Scientist: The starting design is an antibody Fv against a YwbE family protein.

Target: MERNMKMTAVPERNEIEIGMTVWVVQKQDQRSGNLTEGVVKKILTKASFHPHGIKVMLESGVVGRVKEIKR

Starting design: VH: QVQLQQSGPRLVRPSQTLSLTCAISGDSVTNTAFFWSWIRQSPSRGLEWLGRTYYSPGGSNDYAVSVKSRITVNPDTSRNQFTLQLNSVTPEDTALYYCARLNISTDGLFGFYFDYWGQGTLVTVSS VL: QSALTQPASVSGSPGQSITISCTGTSSDVDDDDDINWYQQHPDKAPKVLLYEDSKRASGVSSRFSGSKSGNTASLTISGLQAEDQADYHCSSEIFGTITVFGGGTKLTVL

Predicted complex (target, then binder):
């Protein structure tokens, strides 16, 4: 499935669990909005919400902010 | 006990490739709880993270923007070590080079910090 | 230029408390990035003191404490001792996709 969705609101911390598949924006991709798919290994943002998305580490070692949870 | 033992040349000529090795005992370079990293230190720039390798399926290396075009960090699973190659060096690459292990586990007793460091290798780049 | 700014030097007398600051100075330092602190004696590799802003690593004296408010983290050393004379570095190991170190602070104990 091609991934072209625009996101205007980001998932809150309590919507994200270790083991979920998510799409993240890495810091180098913030301007382009390019998404990277992966499985959550650790949740790095401690607050319940962050306006740019909850920061996570993926099992690949990639760090990014969650824009969408893959359903 | 984990130990990181560095080896490599201490003098490199400009335009050559700087190659360093970090041998691991008491742990494995394939351990997915850790990033295996290179950091250098100079009076003008202080501590400078250079890059790391992460041994997992779909895992990737990551490098500092300042050296990304010239650096390679590779694991060597047969010798339980990892290497730094920095191409096309100049005198500005003169520094004390460290290898270090970054803990990335989700265990409550460990945070994200460099818990073991090599002894350091002072590399001079000059003609 | 480092995204984390520290004073170049700080001094204090034995028994005093001192504080070393570490301030995020660019858009690359996020408010939810954890700050670590390392101590480095001459001719030695750095050793972690604090992680996750304020948690002490194993074996670190309770004289070392940390806090963060806004984009500034602080390392406080109470009951200053001669052996505390060293360089101190702040860092964020998961800063975006890279690790960033502050410029370092030389602590002199008079």
């Amino acid at each position: 499935m091609e991934r072209n969705m625009k996101m205007t609101a980001v998932p809150e911390r309590n919507e994200i669990e270790i083991g979920m598949t998510v799409w993240v924006v890495q810091k180098q991709d913030q301007r382009s909005g390019n998404l990277t798919e992966g499985v959550v290994k650790k949740i790095l943002t401690k607050a319940s919400f962050h306006p740019h998305g909850i920061k996570v580490m993926l099992e690949s070692g990639v760090v990014g902010r969650v824009k969408e949870i893959k359903r | 006990q984990v130990q990181l033992q560095q080896s490599g040349p201490r003098l490199v000529r400009p335009s050559q490739t700087l190659s360093l090795t970090c041998a691991i005992s008491g742990d494995s370079v394939t351990n997915t709880a850790f990033f295996w990293s290179w950091i250098r230190q100079s009076p003008s720039r202080g501590l400078e993270w250079l890059g790391r390798t992460y041994y997992s399926p779909g895992g990737s290396n990551d490098y500092a923007v300042s050296v990304k075009s010239r650096i390679t960090v590779n694991p060597d699973t047969s010798r339980n070590q990892f290497t730094l190659q920095l191409n096309s060096v100049t005198p500005e690459d003169t520094a004390l080079y460290y290898c270090a292990r970054l803990n990335i586990s989700t265990d409550g007793l460990f945070g994200f910090y460099f818990d073991y460091w090599g002894q350091g290798t002072l590399v001079t780049v000059s003609s | 230029q480092s995204a984390l700014t520290q004073p170049a030097s700080v001094s204090g007398s034995p028994g005093q408390s001192i504080t070393i600051s570490c301030t995020g100075t660019s858009s690359d330092v996020d408010d939810d990035d954890d700050i670590n602190w390392y101590q480095q004696h001459p001719d030695k590799a750095p050793k972690v003191l604090l992680y996750e802003d304020s948690k002490r690593a194993s074996g670190v004296s309770s004289r070392f404490s940390g806090s963060k408010s806004g984009n500034t983290a602080s390392l406080t050393i109470s009951g200053l001792q001669a052996e505390d004379q060293a360089d101190y570095h702040c860092s964020s190991e998961i800063f975006g996709t890279i690790t960033v170190f502050g410029g370092g602070t030389k602590l002199t104990v008079l």

How does it sit?

Colleague: These structures and outcomes are computed, not measured, so real binding may differ. Numbering runs sequentially along each chain.

Heavy-chain Phe35, Ile104 and Phe112 and light-chain Ile94 gather around target Met57, while heavy-chain CDR3 lies against target Lys42. Light-chain CDR1 aspartates form salt bridges with target Lys46, Lys55 and Arg65.

Scientist: What does heavy-chain p.Ser60Lys + light-chain p.Asp30Tyr + p.Asp31Lys do?

Colleague: Asp30 pairs with target Arg65, while the serine and Asp31 graze target Ser60 and His50, respectively. Predicted binding is reduced, so the start remains the incumbent, the best design so far. No reliable pose emerges, but removing acids and adding lysines probably suits this basic surface poorly.

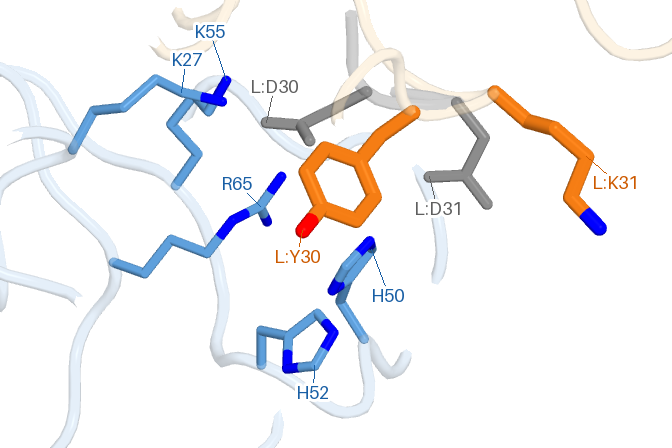
Light-chain p.Asp30Tyr + p.Asp31Lys overlaid on the earlier pose near target His50 and Arg65, with old side chains gray, new ones orange and target residues blue. The close-ups each come from a single predicted structure, whose polar contacts are dashed; the description keeps to bonds found in a majority of the models.

Scientist: And heavy-chain p.Gly58Lys + light-chain p.Asp28Tyr?

Colleague: Gly58 brushes target Ser60, and Asp28 target Lys27. The variant is expected to be a weaker binder. Its placement is too uncertain to show why.

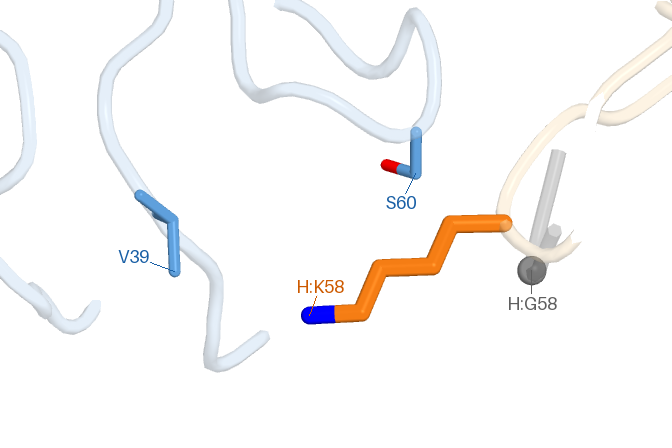
Heavy-chain p.Gly58Lys overlaid on the earlier pose near target Val39 and Ser60.

Scientist: What about heavy-chain p.Asp107Val + p.Leu109Ser + light-chain p.Asp34Phe?

Colleague: Only Asp34 has a steady partner, target Lys46. Predicted binding is greatly improved, making this the incumbent. Ser109 and heavy-chain Thr106 gain backbone hydrogen bonds to target Lys42, though heavy-chain Ser105 loses its own, and heavy-chain Phe110 settles against target Leu44 and Thr45. Val107 makes no lasting contact, and Phe34 only skims the target. A reseated heavy-chain CDR3 may explain the gain, but no single mutation can be credited.

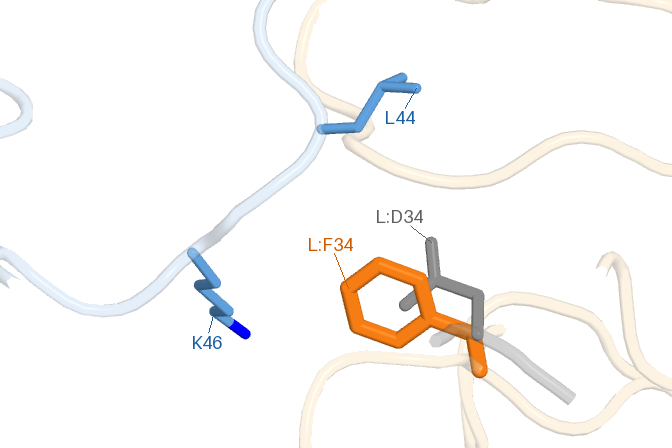
Light-chain p.Asp34Phe beside target Leu44 and Lys46.

Scientist: How does heavy-chain p.Ser60Glu + p.Phe110Pro fare?

Colleague: The serine grazes target Ser60, while Phe110 covers target Ile43 through Lys46. This is expected to be a much weaker binder. Glu60 bonds backbone to backbone with target Ser60, but proline reaches only target Leu44 and Lys46, suggesting that lost coverage matters.

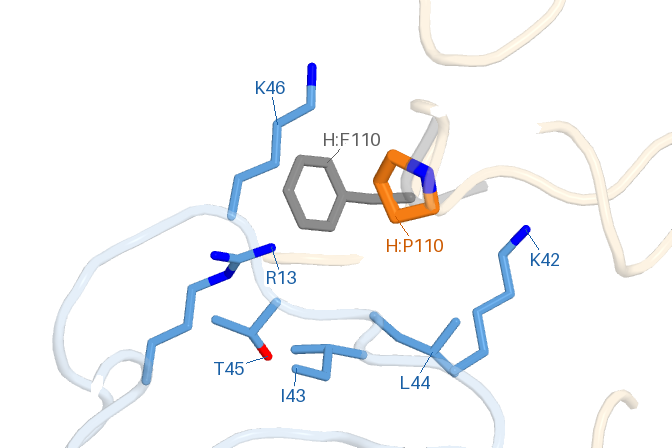
Heavy-chain p.Phe110Pro beside target Ile43 through Lys46.

Scientist: And heavy-chain p.Ser60Tyr + p.Thr106Asn?

Colleague: The serine hardly reaches the target, and Thr106 has a backbone hydrogen bond to target Lys42. Predicted binding is improved, and both mutations carry forward. Asn106 keeps that bond, while Tyr60 rests against target Gly61 and Val62, plausibly burying surface that serine leaves open.

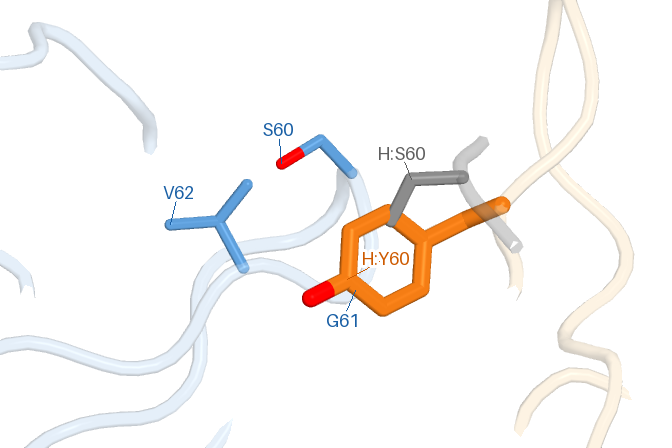
Heavy-chain p.Ser60Tyr beside target Ser60, Gly61 and Val62.

Scientist: What follows from heavy-chain p.Phe35Arg + p.Ser109Thr + p.Phe110Leu?

Colleague: Phe35 touches target Met57, Ser109 bonds to target Lys42, and Phe110 spans target Arg13 and Ile43 through Lys46. Predicted binding is sharply reduced. Thr109 keeps the backbone bond, but Arg35 scarcely meets the target and Leu110 retains only target Lys46. Losing two aromatic contacts is the likely cost.

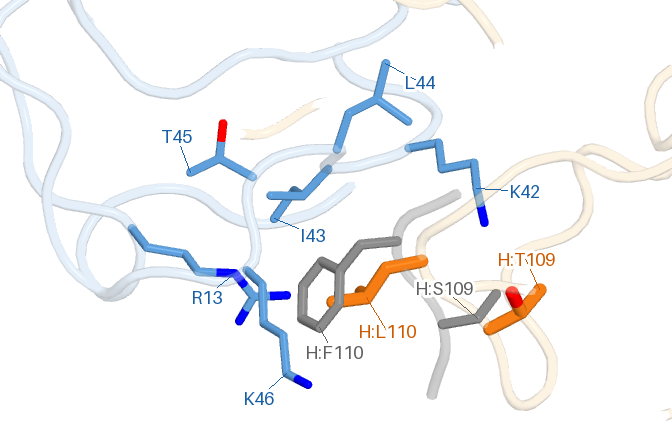
Heavy-chain p.Ser109Thr + p.Phe110Leu beside target Arg13 and Lys42 through Lys46.

Scientist: What about heavy-chain p.Tyr54Glu + light-chain p.Thr97Ala?

Colleague: Tyr54 lies against target Met57, Ser60 and Gly61, and Thr97 against target Val63. The variant is expected to be a weaker binder. Glu54 forms a salt bridge with target Lys41, while Ala97 makes only glancing contact. The charge pair apparently cannot replace the lost packing.

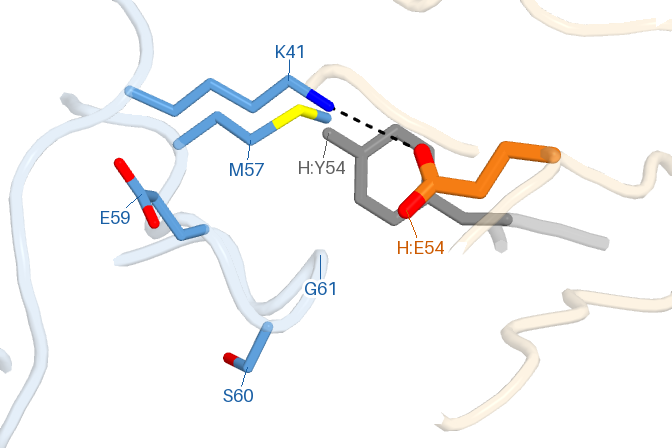
Heavy-chain p.Tyr54Glu beside target Lys41, Met57 and Gly61.

Scientist: And heavy-chain p.Tyr60Val + light-chain p.Phe34Tyr?

Colleague: Tyr60 covers target Gly61 and Val62, and Phe34 now leans on target Lys46. Predicted binding is essentially unchanged, so the incumbent stays. Val60 covers the same pair, suggesting a ring is unnecessary there, and Tyr34 hydrogen-bonds to the backbone of target Lys46.

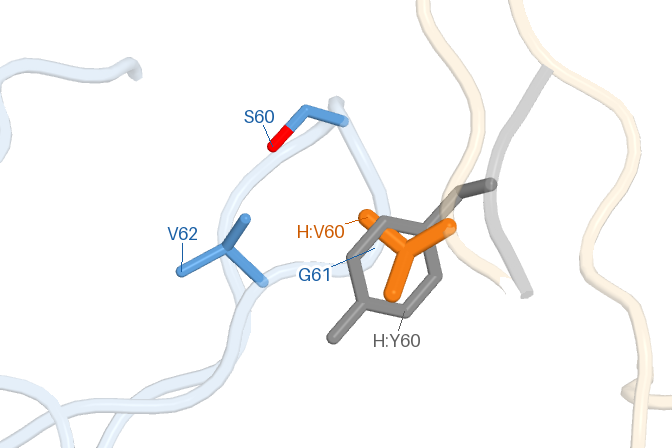
Heavy-chain p.Tyr60Val beside target Gly61 and Val62.

Scientist: How does the step with heavy-chain p.Ser105Gly + p.Asn106Asp go?

Colleague: Ser105 skims target Lys42, to which Asn106 makes a backbone hydrogen bond. This is expected to be a stronger binder and becomes the incumbent. Both new residues make backbone bonds to that lysine. Glycine's flexibility may let the loop fit closer, and aspartate may suit the nearby positive charge, but their effects are not separated.

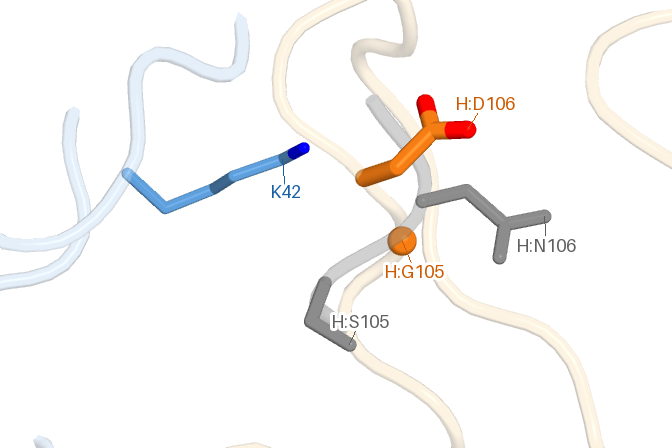
Heavy-chain p.Ser105Gly + p.Asn106Asp beside target Lys42.

Scientist: What about heavy-chain p.Phe110Glu + light-chain p.Phe95Met?

Colleague: Phe110 covers its patch around target Leu44, and Phe95 touches target Gln26, Lys27, Lys55 and Val63 through Arg65. Predicted binding is greatly reduced. Glu110 gains a salt bridge with target Arg13 but covers less, and Met95 keeps only target Lys27 and Arg65. Broad, flat rings seem to fit both patches better.

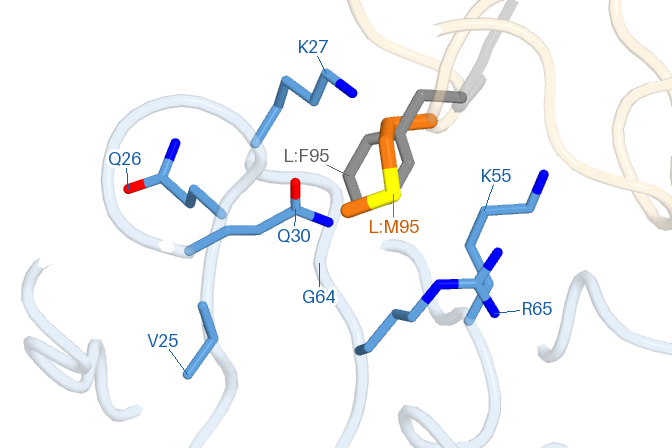
Light-chain p.Phe95Met beside target Lys27, Lys55 and Arg65.

Scientist: And heavy-chain p.Phe35Tyr + p.Phe110Asp?

Colleague: Phe35 sits on target Met57, and Phe110 on its usual patch. Predicted binding is reduced. Tyr35 keeps its contact and adds a hydrogen bond to the backbone of target Gly61. Asp110 trades the ring's packing for a salt bridge with target Lys42, probably a poor exchange.

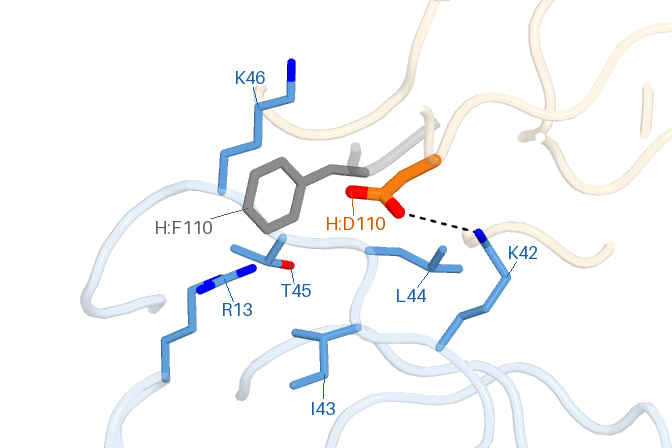
Heavy-chain p.Phe110Asp beside target Arg13 and Lys42 through Lys46.

Scientist: What does heavy-chain p.Ser56Thr + p.Ile104Gln + light-chain p.Phe95Met do?

Colleague: Ser56 bonds to the backbone of target Ser60, Ile104 engages target Lys41, Lys42 and Met57, and Phe95 covers the patch around target Lys55. This is expected to be a weaker binder. Thr56 loses the hydrogen bond, Gln104 keeps only target Met57, and Met95 covers less. Any of these losses could contribute.

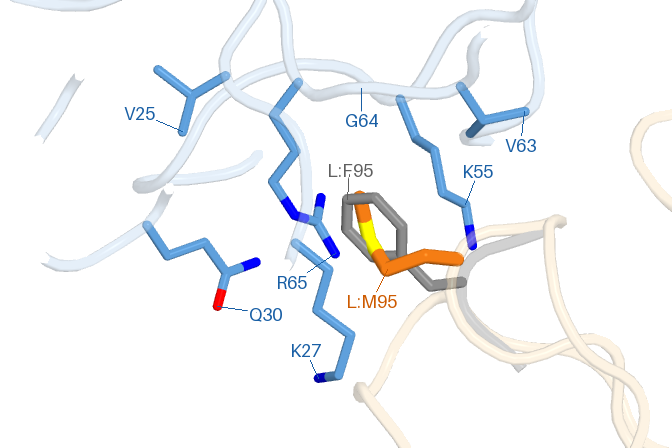
Light-chain p.Phe95Met beside target Lys27, Lys55 and Val63 through Arg65.

Scientist: And heavy-chain p.Ile104Leu + light-chain p.Gly96Glu?

Colleague: Ile104 rests against target Lys41 and Met57, while Gly96 brushes target Lys55 and Val63. Predicted binding is reduced. Glu96 pairs with target Lys27, but Leu104 loses target Lys41, and heavy-chain Gly105 and Ser109 each lose a bond to target Lys42. Isoleucine's branching may help position the loop.

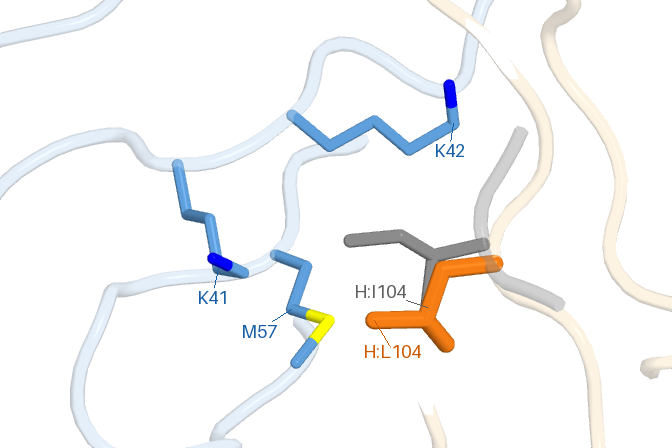
Heavy-chain p.Ile104Leu beside target Lys41, Lys42 and Met57.

Scientist: How about heavy-chain p.Tyr60Arg + p.Phe110Pro?

Colleague: Tyr60 meets target Gly61 and Val62, and Phe110 spans target Arg13 and Ile43 through Lys46. The variant is expected to be a weaker binder. Arg60 preserves the tyrosine's contacts, whereas proline again holds only target Leu44 and Lys46, making it the likelier cause.

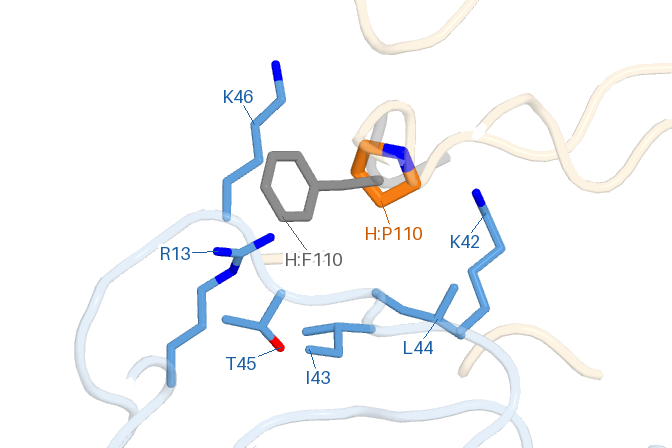
Heavy-chain p.Phe110Pro beside target Arg13 and Lys42 through Lys46.

Scientist: And heavy-chain p.Tyr60Thr + p.Gly105Gln?

Colleague: Tyr60 covers target Gly61 and Val62, and Gly105 bonds to target Lys42. Predicted binding is reduced. Thr60 only grazes the surface, Gln105 has no stable contact, and heavy-chain Asp106 loses its backbone bond to that lysine. Thinner packing and a disturbed loop may both contribute.

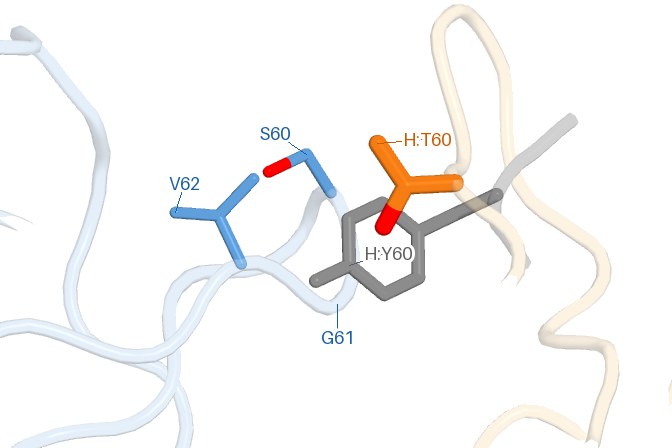
Heavy-chain p.Tyr60Thr beside target Ser60, Gly61 and Val62.

Scientist: Which design comes out best?

Colleague: It carries heavy-chain p.Ser60Tyr + p.Ser105Gly + p.Thr106Asp + p.Asp107Val + p.Leu109Ser + light-chain p.Asp34Phe. Its interface is confidently modelled, and it is expected to be a much stronger binder than the start.

Final design: VH: QVQLQQSGPRLVRPSQTLSLTCAISGDSVTNTAFFWSWIRQSPSRGLEWLGRTYYSPGGYNDYAVSVKSRITVNPDTSRNQFTLQLNSVTPEDTALYYCARLNIGDVGSFGFYFDYWGQGTLVTVSS VL: QSALTQPASVSGSPGQSITISCTGTSSDVDDDDFINWYQQHPDKAPKVLLYEDSKRASGVSSRFSGSKSGNTASLTISGLQAEDQADYHCSSEIFGTITVFGGGTKLTVL

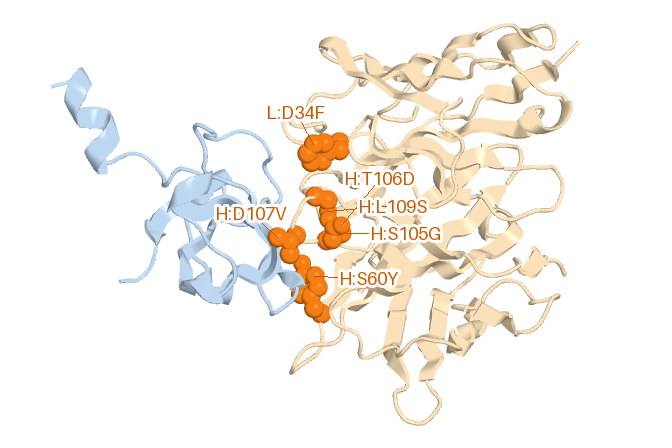
The whole final complex, with the target pale blue, the binder pale orange and side chains differing from the start as orange spheres.

Scientist: So what does this target want from a binder?

Colleague: The predictions favor broad aromatic packing: heavy-chain Phe110 across target Ile43 through Lys46, heavy-chain Phe35 and Tyr54 around target Met57, and light-chain Phe95 among target Lys27, Lys55 and Arg65. At heavy-chain position 60, tyrosine or valine appears to serve against target Gly61 and Val62.

They also favor backbone hydrogen bonds to target Lys42 from heavy-chain Ile104, Gly105, Asp106 and Ser109, with small residues at 105 and 109, and light-chain CDR1 acids facing target Lys55 and Arg65.

They disfavor adding lysines at the rim, disturbing heavy-chain CDR3, and trading rings for salt bridges, even on this basic surface. Because every step combines mutations, each preference at a single position remains an inference.